# Reading a minibinder interface, edit by edit

The target was the C-terminal domain-containing protein annotated as an extracellular endo-alpha-(1->5)-L-arabinanase, from Sphingobacteriales bacterium UPWRP_1. All structures and binding changes here came from computer prediction, not measurement.

Target sequence: MRNSSYILIIAMLFLSFTACNKGTDKIAGSWERFDDESSGTVVKVEKVGDAFEGKITHASGNLAELGFEEGDVKWKEIAPDTNEKKRYSGKDLVKAIDNNNQVAKTEYVDIYFEFLSNDIMQVLDSSGAQGGTSRPQKWRRIN

Starting 64-residue binder: MIKRIKISFKELKKLFKRKFSDDYFNEKAFQKDIKPIFLELKKEIKKDVSVLIYFDYVIFYIDV

Predicted structure:
């Protein structure tokens, strides 16, 4: 009988720890690109250290043609934007090609994440994040 | 040394004197308006130049 009380206390402590971990950031999850030439590409976002990373779990369309593959870190250093609570900042992996369709330049460039809803977000460059007319990338949550 | 030259789709339209669709979020509009320009640029790209199509602009990387 006395052991049951310790089990309940341990379970409550475990539930408290689990509840703290369930404060999952809204950026986390799997995101599918849609409505453009790379539609069907999936990036899984999860916490890595003090920030979030997005790894490709499926490459499609132009991204697949550029040689993006499962496991590539598409997005890194994702964190809440210091100037705007509703948005995140991060870096995006880009690849430029030469006249032989070979990747000649790879780099990470600054991007921003804005949510239209809990399940729809847009990726923007600096101009788009400042209210410009940049063409956003559209992503939808799939889990 | 690599130099970056960024040219918006609007400026490409002006340079190539082409009419562009305003609907850049539609795959059909992208294939019609932007991809053919990229294919033309690919034919003219020198060995030391590479191209990125991004958001609503193109970036040329030129090795000087």

The binder's second strand lay along the target's Val94 to Ile97, with a backbone hydrogen bond from binder Val51 to target Ile97. Binder Phe55 rested against the target's Ile111, Val123, Leu124, Asp125 and Gln137, while binder Tyr24 and Phe25 leaned on target Arg135. This design was the first lead.

## 1. Positions 27, 54 and 55

Glutamate 27 went to arginine, tyrosine 54 to histidine and phenylalanine 55 to leucine. Glu27 had grazed target Glu37, Tyr54 had touched target Asp92, Val94 and Val109, and Phe55 had covered the patch around target Ile111.

Where these edits were made, predicted affinity slipped. No reliable pose emerged, so the cause could not be traced to any one edit.

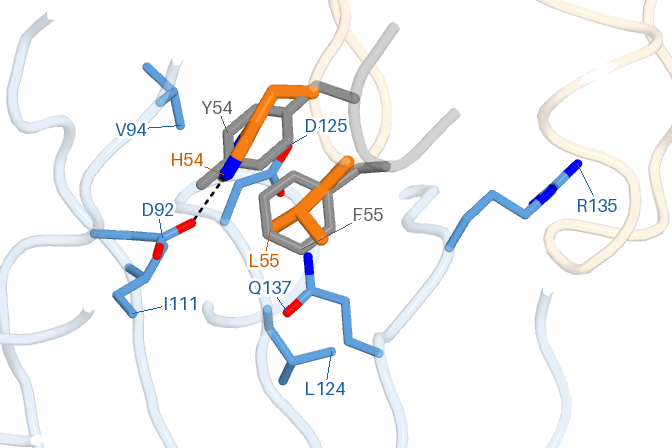
Phenylalanine 55 to leucine and tyrosine 54 to histidine near target Asp92, Val94 and Ile111, with old side chains gray, new ones orange and target residues blue. These views use one predicted model apiece and draw its polar contacts as dashes; some don't hold up in repeat predictions, and the text doesn't count them.

## 2. Positions 25 and 52

Phenylalanine 25, on target Arg135 and Pro136, went to lysine. Leucine 52, on target Val94 and Ala96, went to alanine.

Judged against the current lead, the pair conferred improved predicted binding and was carried forward. Lys25 lay near the target's Asp35 and Asp36, and Ala52 still touched target Ala96. Positive charge may have suited that acidic loop, or alanine may have let the strands settle together.

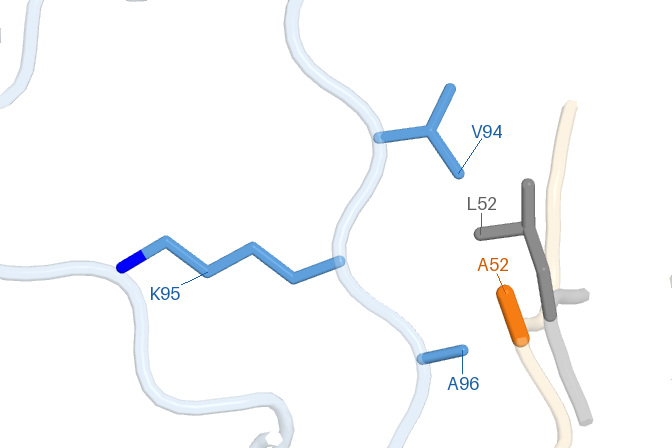
Leucine 52 to alanine beside target Val94, Lys95 and Ala96.

## 3. Positions 26, 42 and 61

Asparagine 26 went to alanine, lysine 42 to glycine and tyrosine 61 to phenylalanine. Asn26 had brushed target Asp35, while Lys42 and Tyr61 had hydrogen-bonded to target Asn101 and Glu107, respectively.

With these in place, the model appeared to match the current lead, which was retained. Ala26 and Gly42 made no lasting contact, and Phe61 kept only its packing. The lost bonds were perhaps dispensable, or offset by new contacts elsewhere.

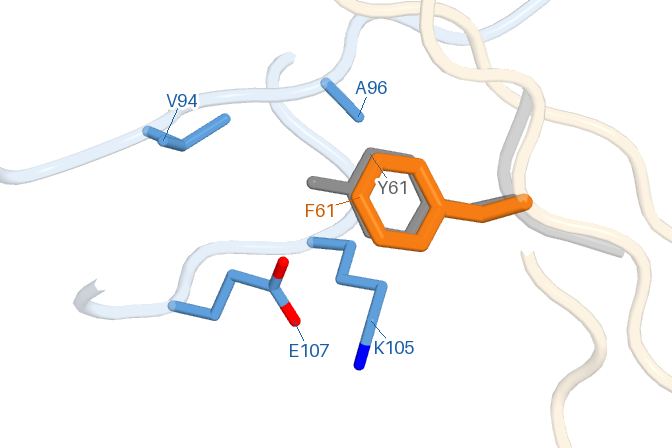
Tyrosine 61 to phenylalanine near target Ala96, Lys105 and Glu107.

## 4. Positions 24, 35 and 38

Tyrosine 24 went to lysine, lysine 35 to arginine and phenylalanine 38 to glutamine. Tyr24 had touched target Arg135, Lys35 had paired with target Glu65, and Phe38 had rested on target Leu66 and Ile97.

Predicted affinity climbed, and this became the current lead. Lys24 made no steady contact, but Arg35 hydrogen-bonded to target Asn101, and Gln38 to the backbone of target Ile97 and Asp98. Long hydrogen-bond donors plausibly suited this polar loop, though no edit was tested alone.

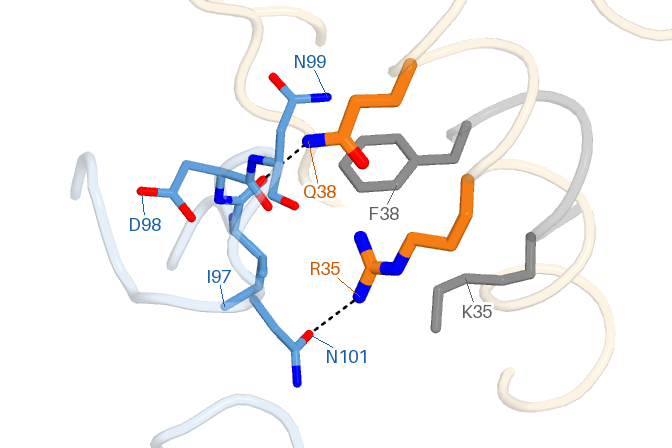
Phenylalanine 38 to glutamine and lysine 35 to arginine near target Ile97, Asp98, Asn99 and Asn101.

## 5. Position 28

Lysine 28, which touched target Glu37 and formed a salt bridge with target Glu65, went to valine.

The edit conferred improved predicted binding over the current lead and was kept. The backbones of binder Val28 and Phe30 now hydrogen-bonded to target Asn62, and binder Glu27 bonded to the backbone of target Glu37. A compact side chain probably let the loop seat better, outweighing the salt bridge.

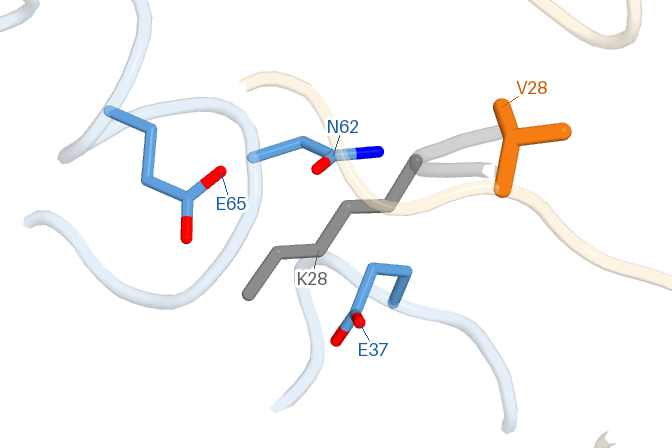
Lysine 28 to valine near target Glu37, Asn62 and Glu65.

## 6. Positions 25 and 42

Lysine 25, by now salt-bridged to target Asp35, went to serine. Lysine 42, resting on target Asn99, went to glutamate.

The modelled binder appeared to underperform the current lead. Ser25 only grazed target Arg135, while Glu42 hydrogen-bonded to target Asn99. Both edits made the binder more negative beside acidic loops, a possible cause.

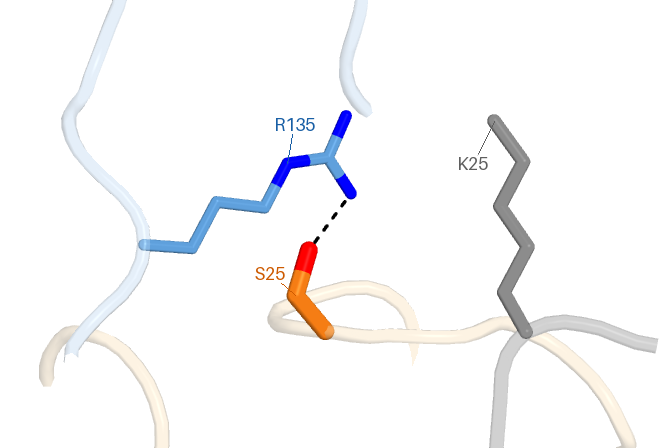
Lysine 25 to serine, shown with target Arg135.

## 7. Position 25

Lysine 25 went to serine alone, removing the partner of target Asp35.

Where this edit was made, predicted affinity fell. Ser25 touched target Glu37, and binder Glu27 and Val28 lost their hydrogen bonds to the target. Lysine's reach and charge probably helped hold this loop against the acidic surface.

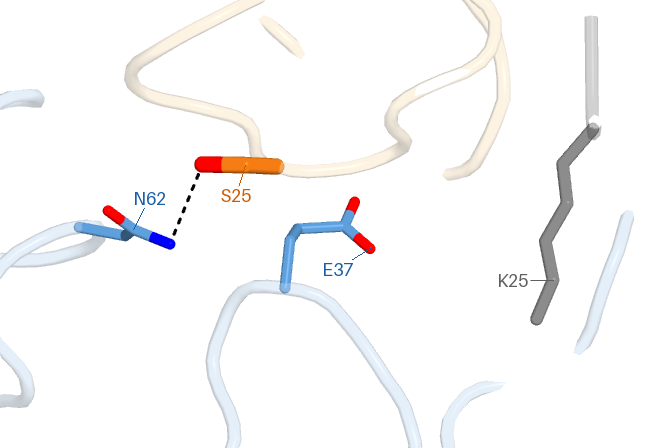
Lysine 25 to serine near target Glu37 and Asn62.

## 8. Positions 2, 25 and 39

Isoleucine 2 went to threonine, lysine 25 to serine and leucine 39 to asparagine. Ile2 had no regular partner, Lys25 had paired with target Asp35, and Leu39 had brushed target Asn99.

Against the current lead, these conferred diminished predicted binding. Thr2 reached target Lys105, Ser25 touched target Asp36, and Asn39 hydrogen-bonded to target Asn99. Those gains apparently did not offset losing the lysine.

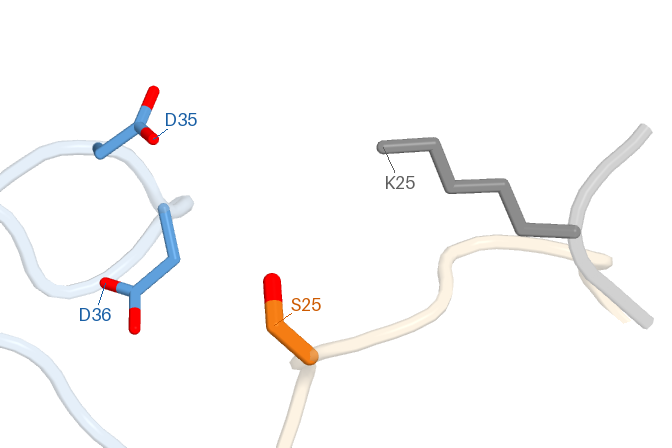
Lysine 25 to serine beside target Asp35 and Asp36.

## 9. Positions 52 and 55

Alanine 52, on target Ala96, went to serine. Phenylalanine 55, on the patch around target Ile111, went to isoleucine.

In the prediction, this binder trailed the current lead. Ser52 touched target Val94 and Ala96, while Ile55 no longer reached target Ile111 or Val123. Lost hydrophobic coverage was a likely cause, though a hydroxyl against nonpolar neighbours may have contributed.

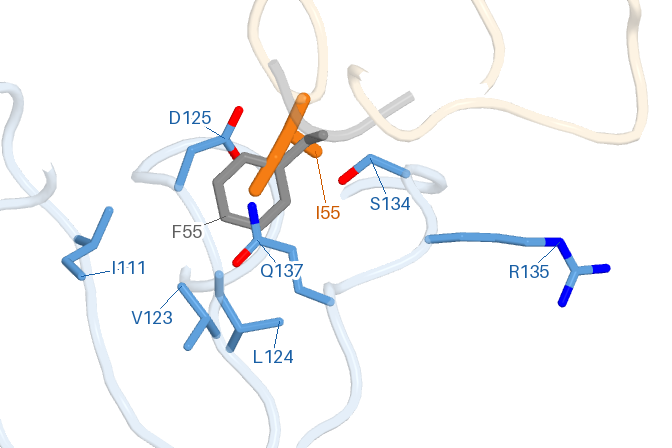
Phenylalanine 55 to isoleucine near target Ile111, Val123, Leu124 and Asp125.

## 10. Positions 25 and 48

Lysine 25, the partner of target Asp35, went to serine. Aspartate 48, which skimmed target Asn99, went to lysine.

Computed affinity slipped. Ser25 touched target Glu37, and Lys48 touched target Asp98. A positive charge there evidently could not substitute for the one at position 25.

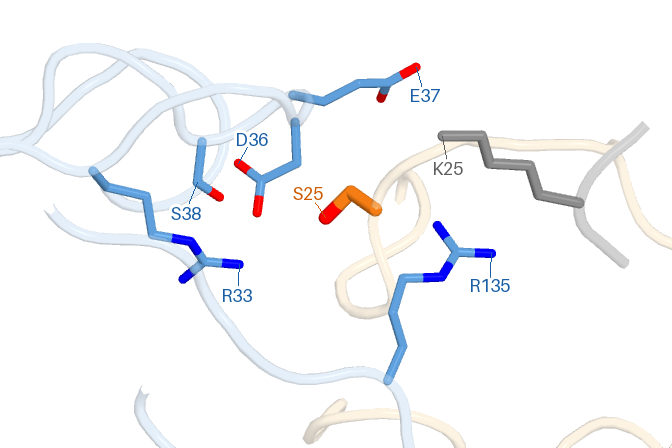
Lysine 25 to serine near target Arg33, Asp36 and Glu37.

## 11. Positions 39 and 54

Leucine 39, just touching target Asn99, went to asparagine. Tyrosine 54, on target Asp92, Val94 and Val109, went to histidine.

The pair conferred no clear change in predicted binding, and the current lead stayed. Asn39 hydrogen-bonded to target Asn99, and His54 bonded to target Asp92 while still covering both valines, suggesting that either ring could serve. Binder Lys25 lost its salt bridge here, so that bond was not indispensable.

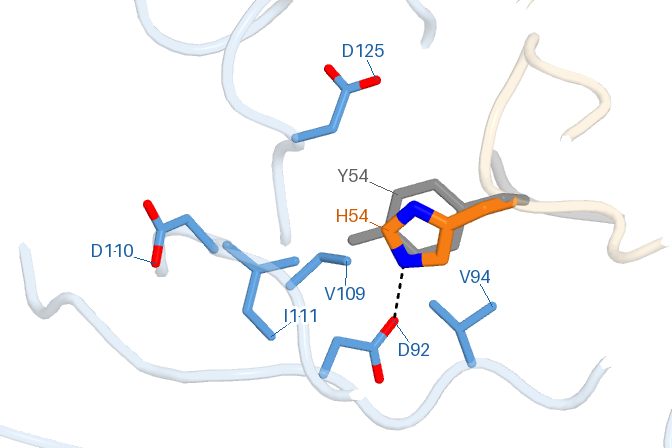
Tyrosine 54 to histidine against target Asp92, Val94 and Val109.

## 12. Position 42

Lysine 42, which lay against target Asn99, went to glutamate alone.

With it in place, the binder was expected to underperform the current lead, although Glu42 hydrogen-bonded to target Asn99. Since glycine had been tolerated in design 3, negative charge near target Asp98 seemed a likelier problem than the missing lysine.

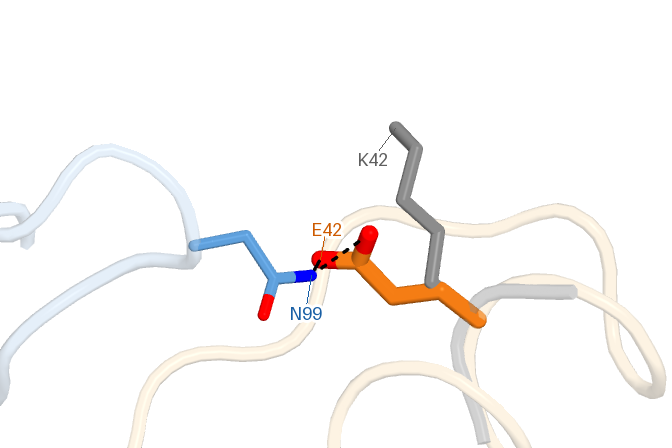
Lysine 42 to glutamate beside target Asn99.

## 13. Position 31

Glutamine 31, in the second helix, went to leucine. Its backbone had hydrogen-bonded to target Glu65, and its side chain to target Asn101.

Predicted affinity declined. Leu31 made only glancing contact with target Leu66 and Asn101. Lacking an amide, it presumably could not bridge the two parts of the target.

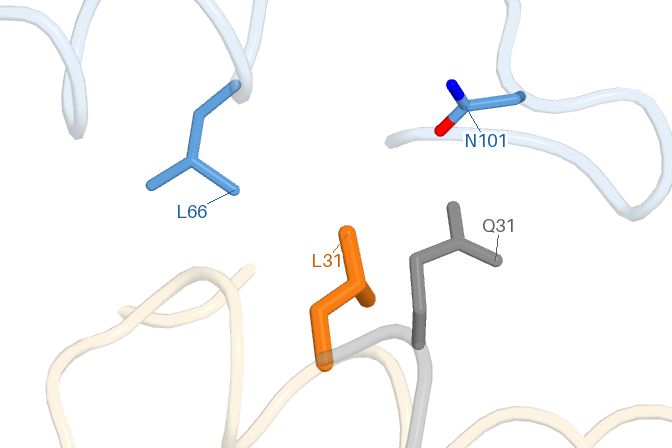
Glutamine 31 to leucine near target Leu66 and Asn101.

## 14. Position 39

Leucine 39, in slight contact with target Asn99, went to proline.

Relative to the current lead, this conferred greatly diminished predicted binding. Pro39 touched target Asn99 just as lightly, so local contacts did not explain the drop. Proline lacks a backbone NH and probably disturbed the second helix, where asparagine had been accommodated.

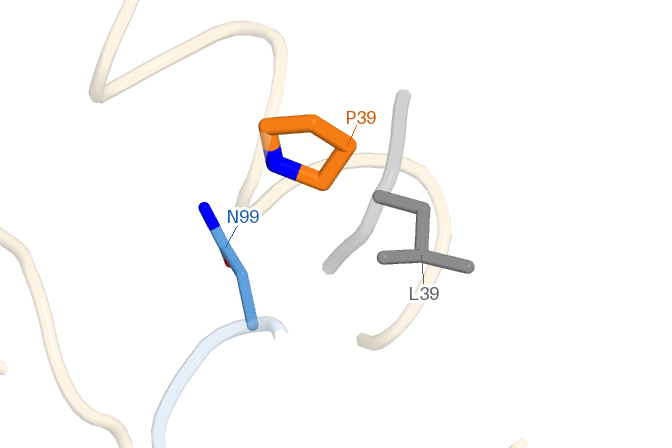
Leucine 39 to proline beside target Asn99.

## 15. Positions 51 and 55

Valine 51, backbone-paired with target Ile97, went to lysine. Phenylalanine 55, spanning target Ile111, Val123 and Leu124, went to leucine.

The modelled binder fell far behind the current lead, with no dependable pose. Design 1 had also carried Leu55 and lost its pose, which cast suspicion on removing the ring. Lys51 might also have unsettled the strand.

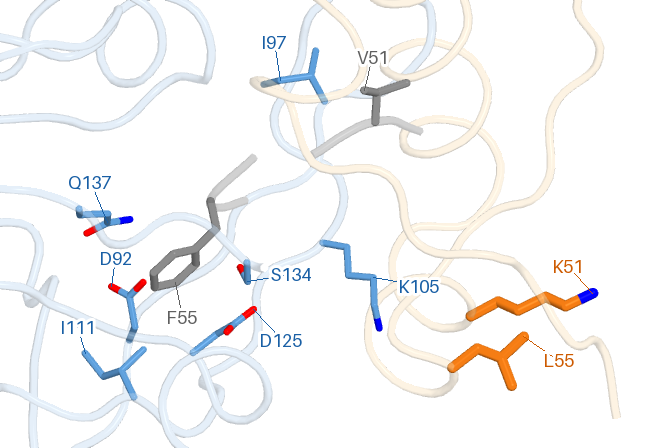
Phenylalanine 55 to leucine and valine 51 to lysine, overlaid on the earlier design's pose near target Ile97, Ile111 and Asp125.

## 16. Positions 29 and 57

Alanine 29, which grazed target Glu37, Asn62 and Glu65, went to serine. Tyrosine 57, hydrogen-bonded to target Asp125, went to aspartate.

Predicted affinity was roughly preserved, and the current lead remained. Ser29 brushed target Asn62, and Asp57 sat near the like charge of target Asp125. The contacts did not explain why this was tolerated.

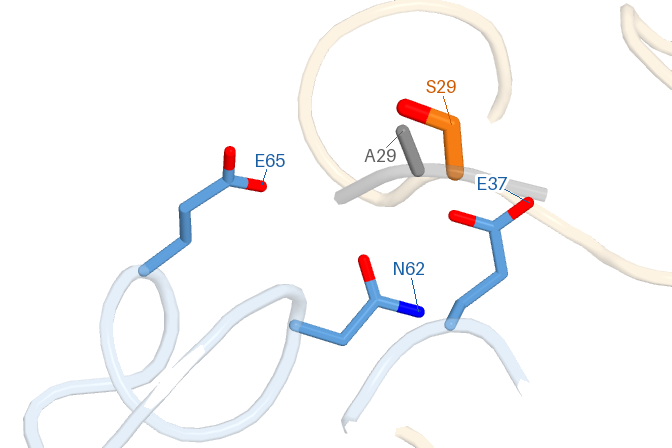
Alanine 29 to serine near target Glu37, Asn62 and Glu65.

## 17. Positions 27, 29 and 31

Glutamate 27 went to glutamine, alanine 29 to lysine and glutamine 31 to leucine. Glu27 had bonded to target Glu37's backbone, Ala29 had lain near target Asn62, and Gln31 had linked target Glu65 and Asn101.

Together they conferred weaker predicted binding than the current lead. Gln27 and Leu31 made only faint contacts, and Lys29 none that lasted. Leu31 had been unfavorable alone and could have accounted for the decline.

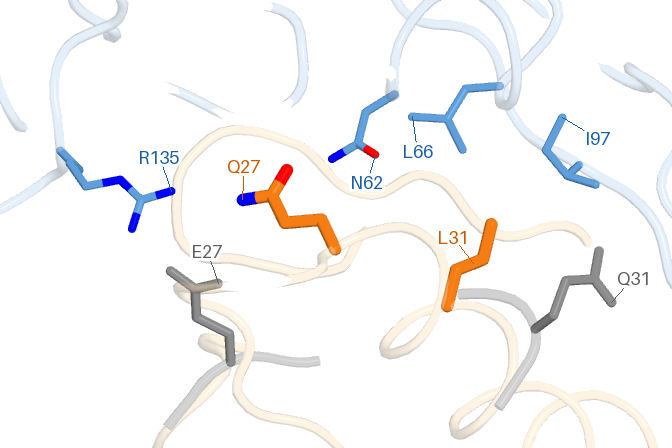
Glutamate 27 to glutamine and glutamine 31 to leucine, shown with target Asn62, Leu66 and Ile97.

## What the predictions favor

Design 5 was the best overall, with a confidently modelled interface and far better predicted binding than the start. It carried the binder substitutions Lys24, Lys25, Val28, Arg35, Gln38 and Ala52.

Final sequence: MIKRIKISFKELKKLFKRKFSDDKKNEVAFQKDIRPIQLELKKEIKKDVSVAIYFDYVIFYIDV

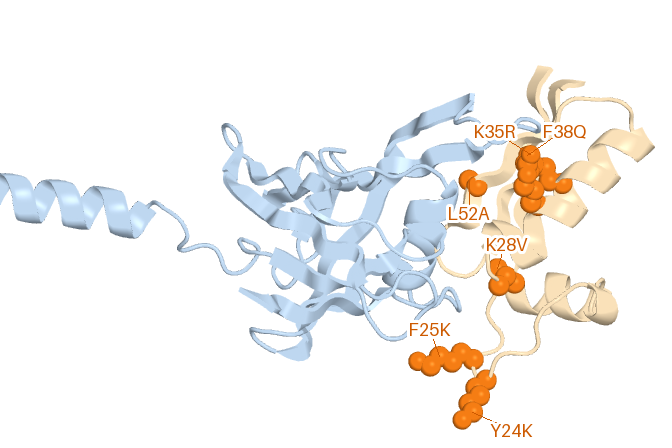
The final complex, with the target pale blue, the binder pale orange and side chains differing from the start as orange spheres.

The predictions favored a binder strand paired with target Ile97 through Val51, with alanine at 52, a tyrosine or histidine ring at 54, and phenylalanine at 55 covering target Ile111 and Val123. In the binder's loop, they favored lysine at 25 facing target Asp35 and compact valine at 28 beside target Asn62. In its second helix, they favored the hydrogen-bond donors Gln31, Arg35 and Gln38 facing target Ile97 to Asn101, although only Gln31 was tested alone.

They argued against serine at binder position 25, leucine at 31, proline at 39 and glutamate at 42. Leucine and isoleucine at 55 also looked unfavorable, though both were tried only alongside other edits.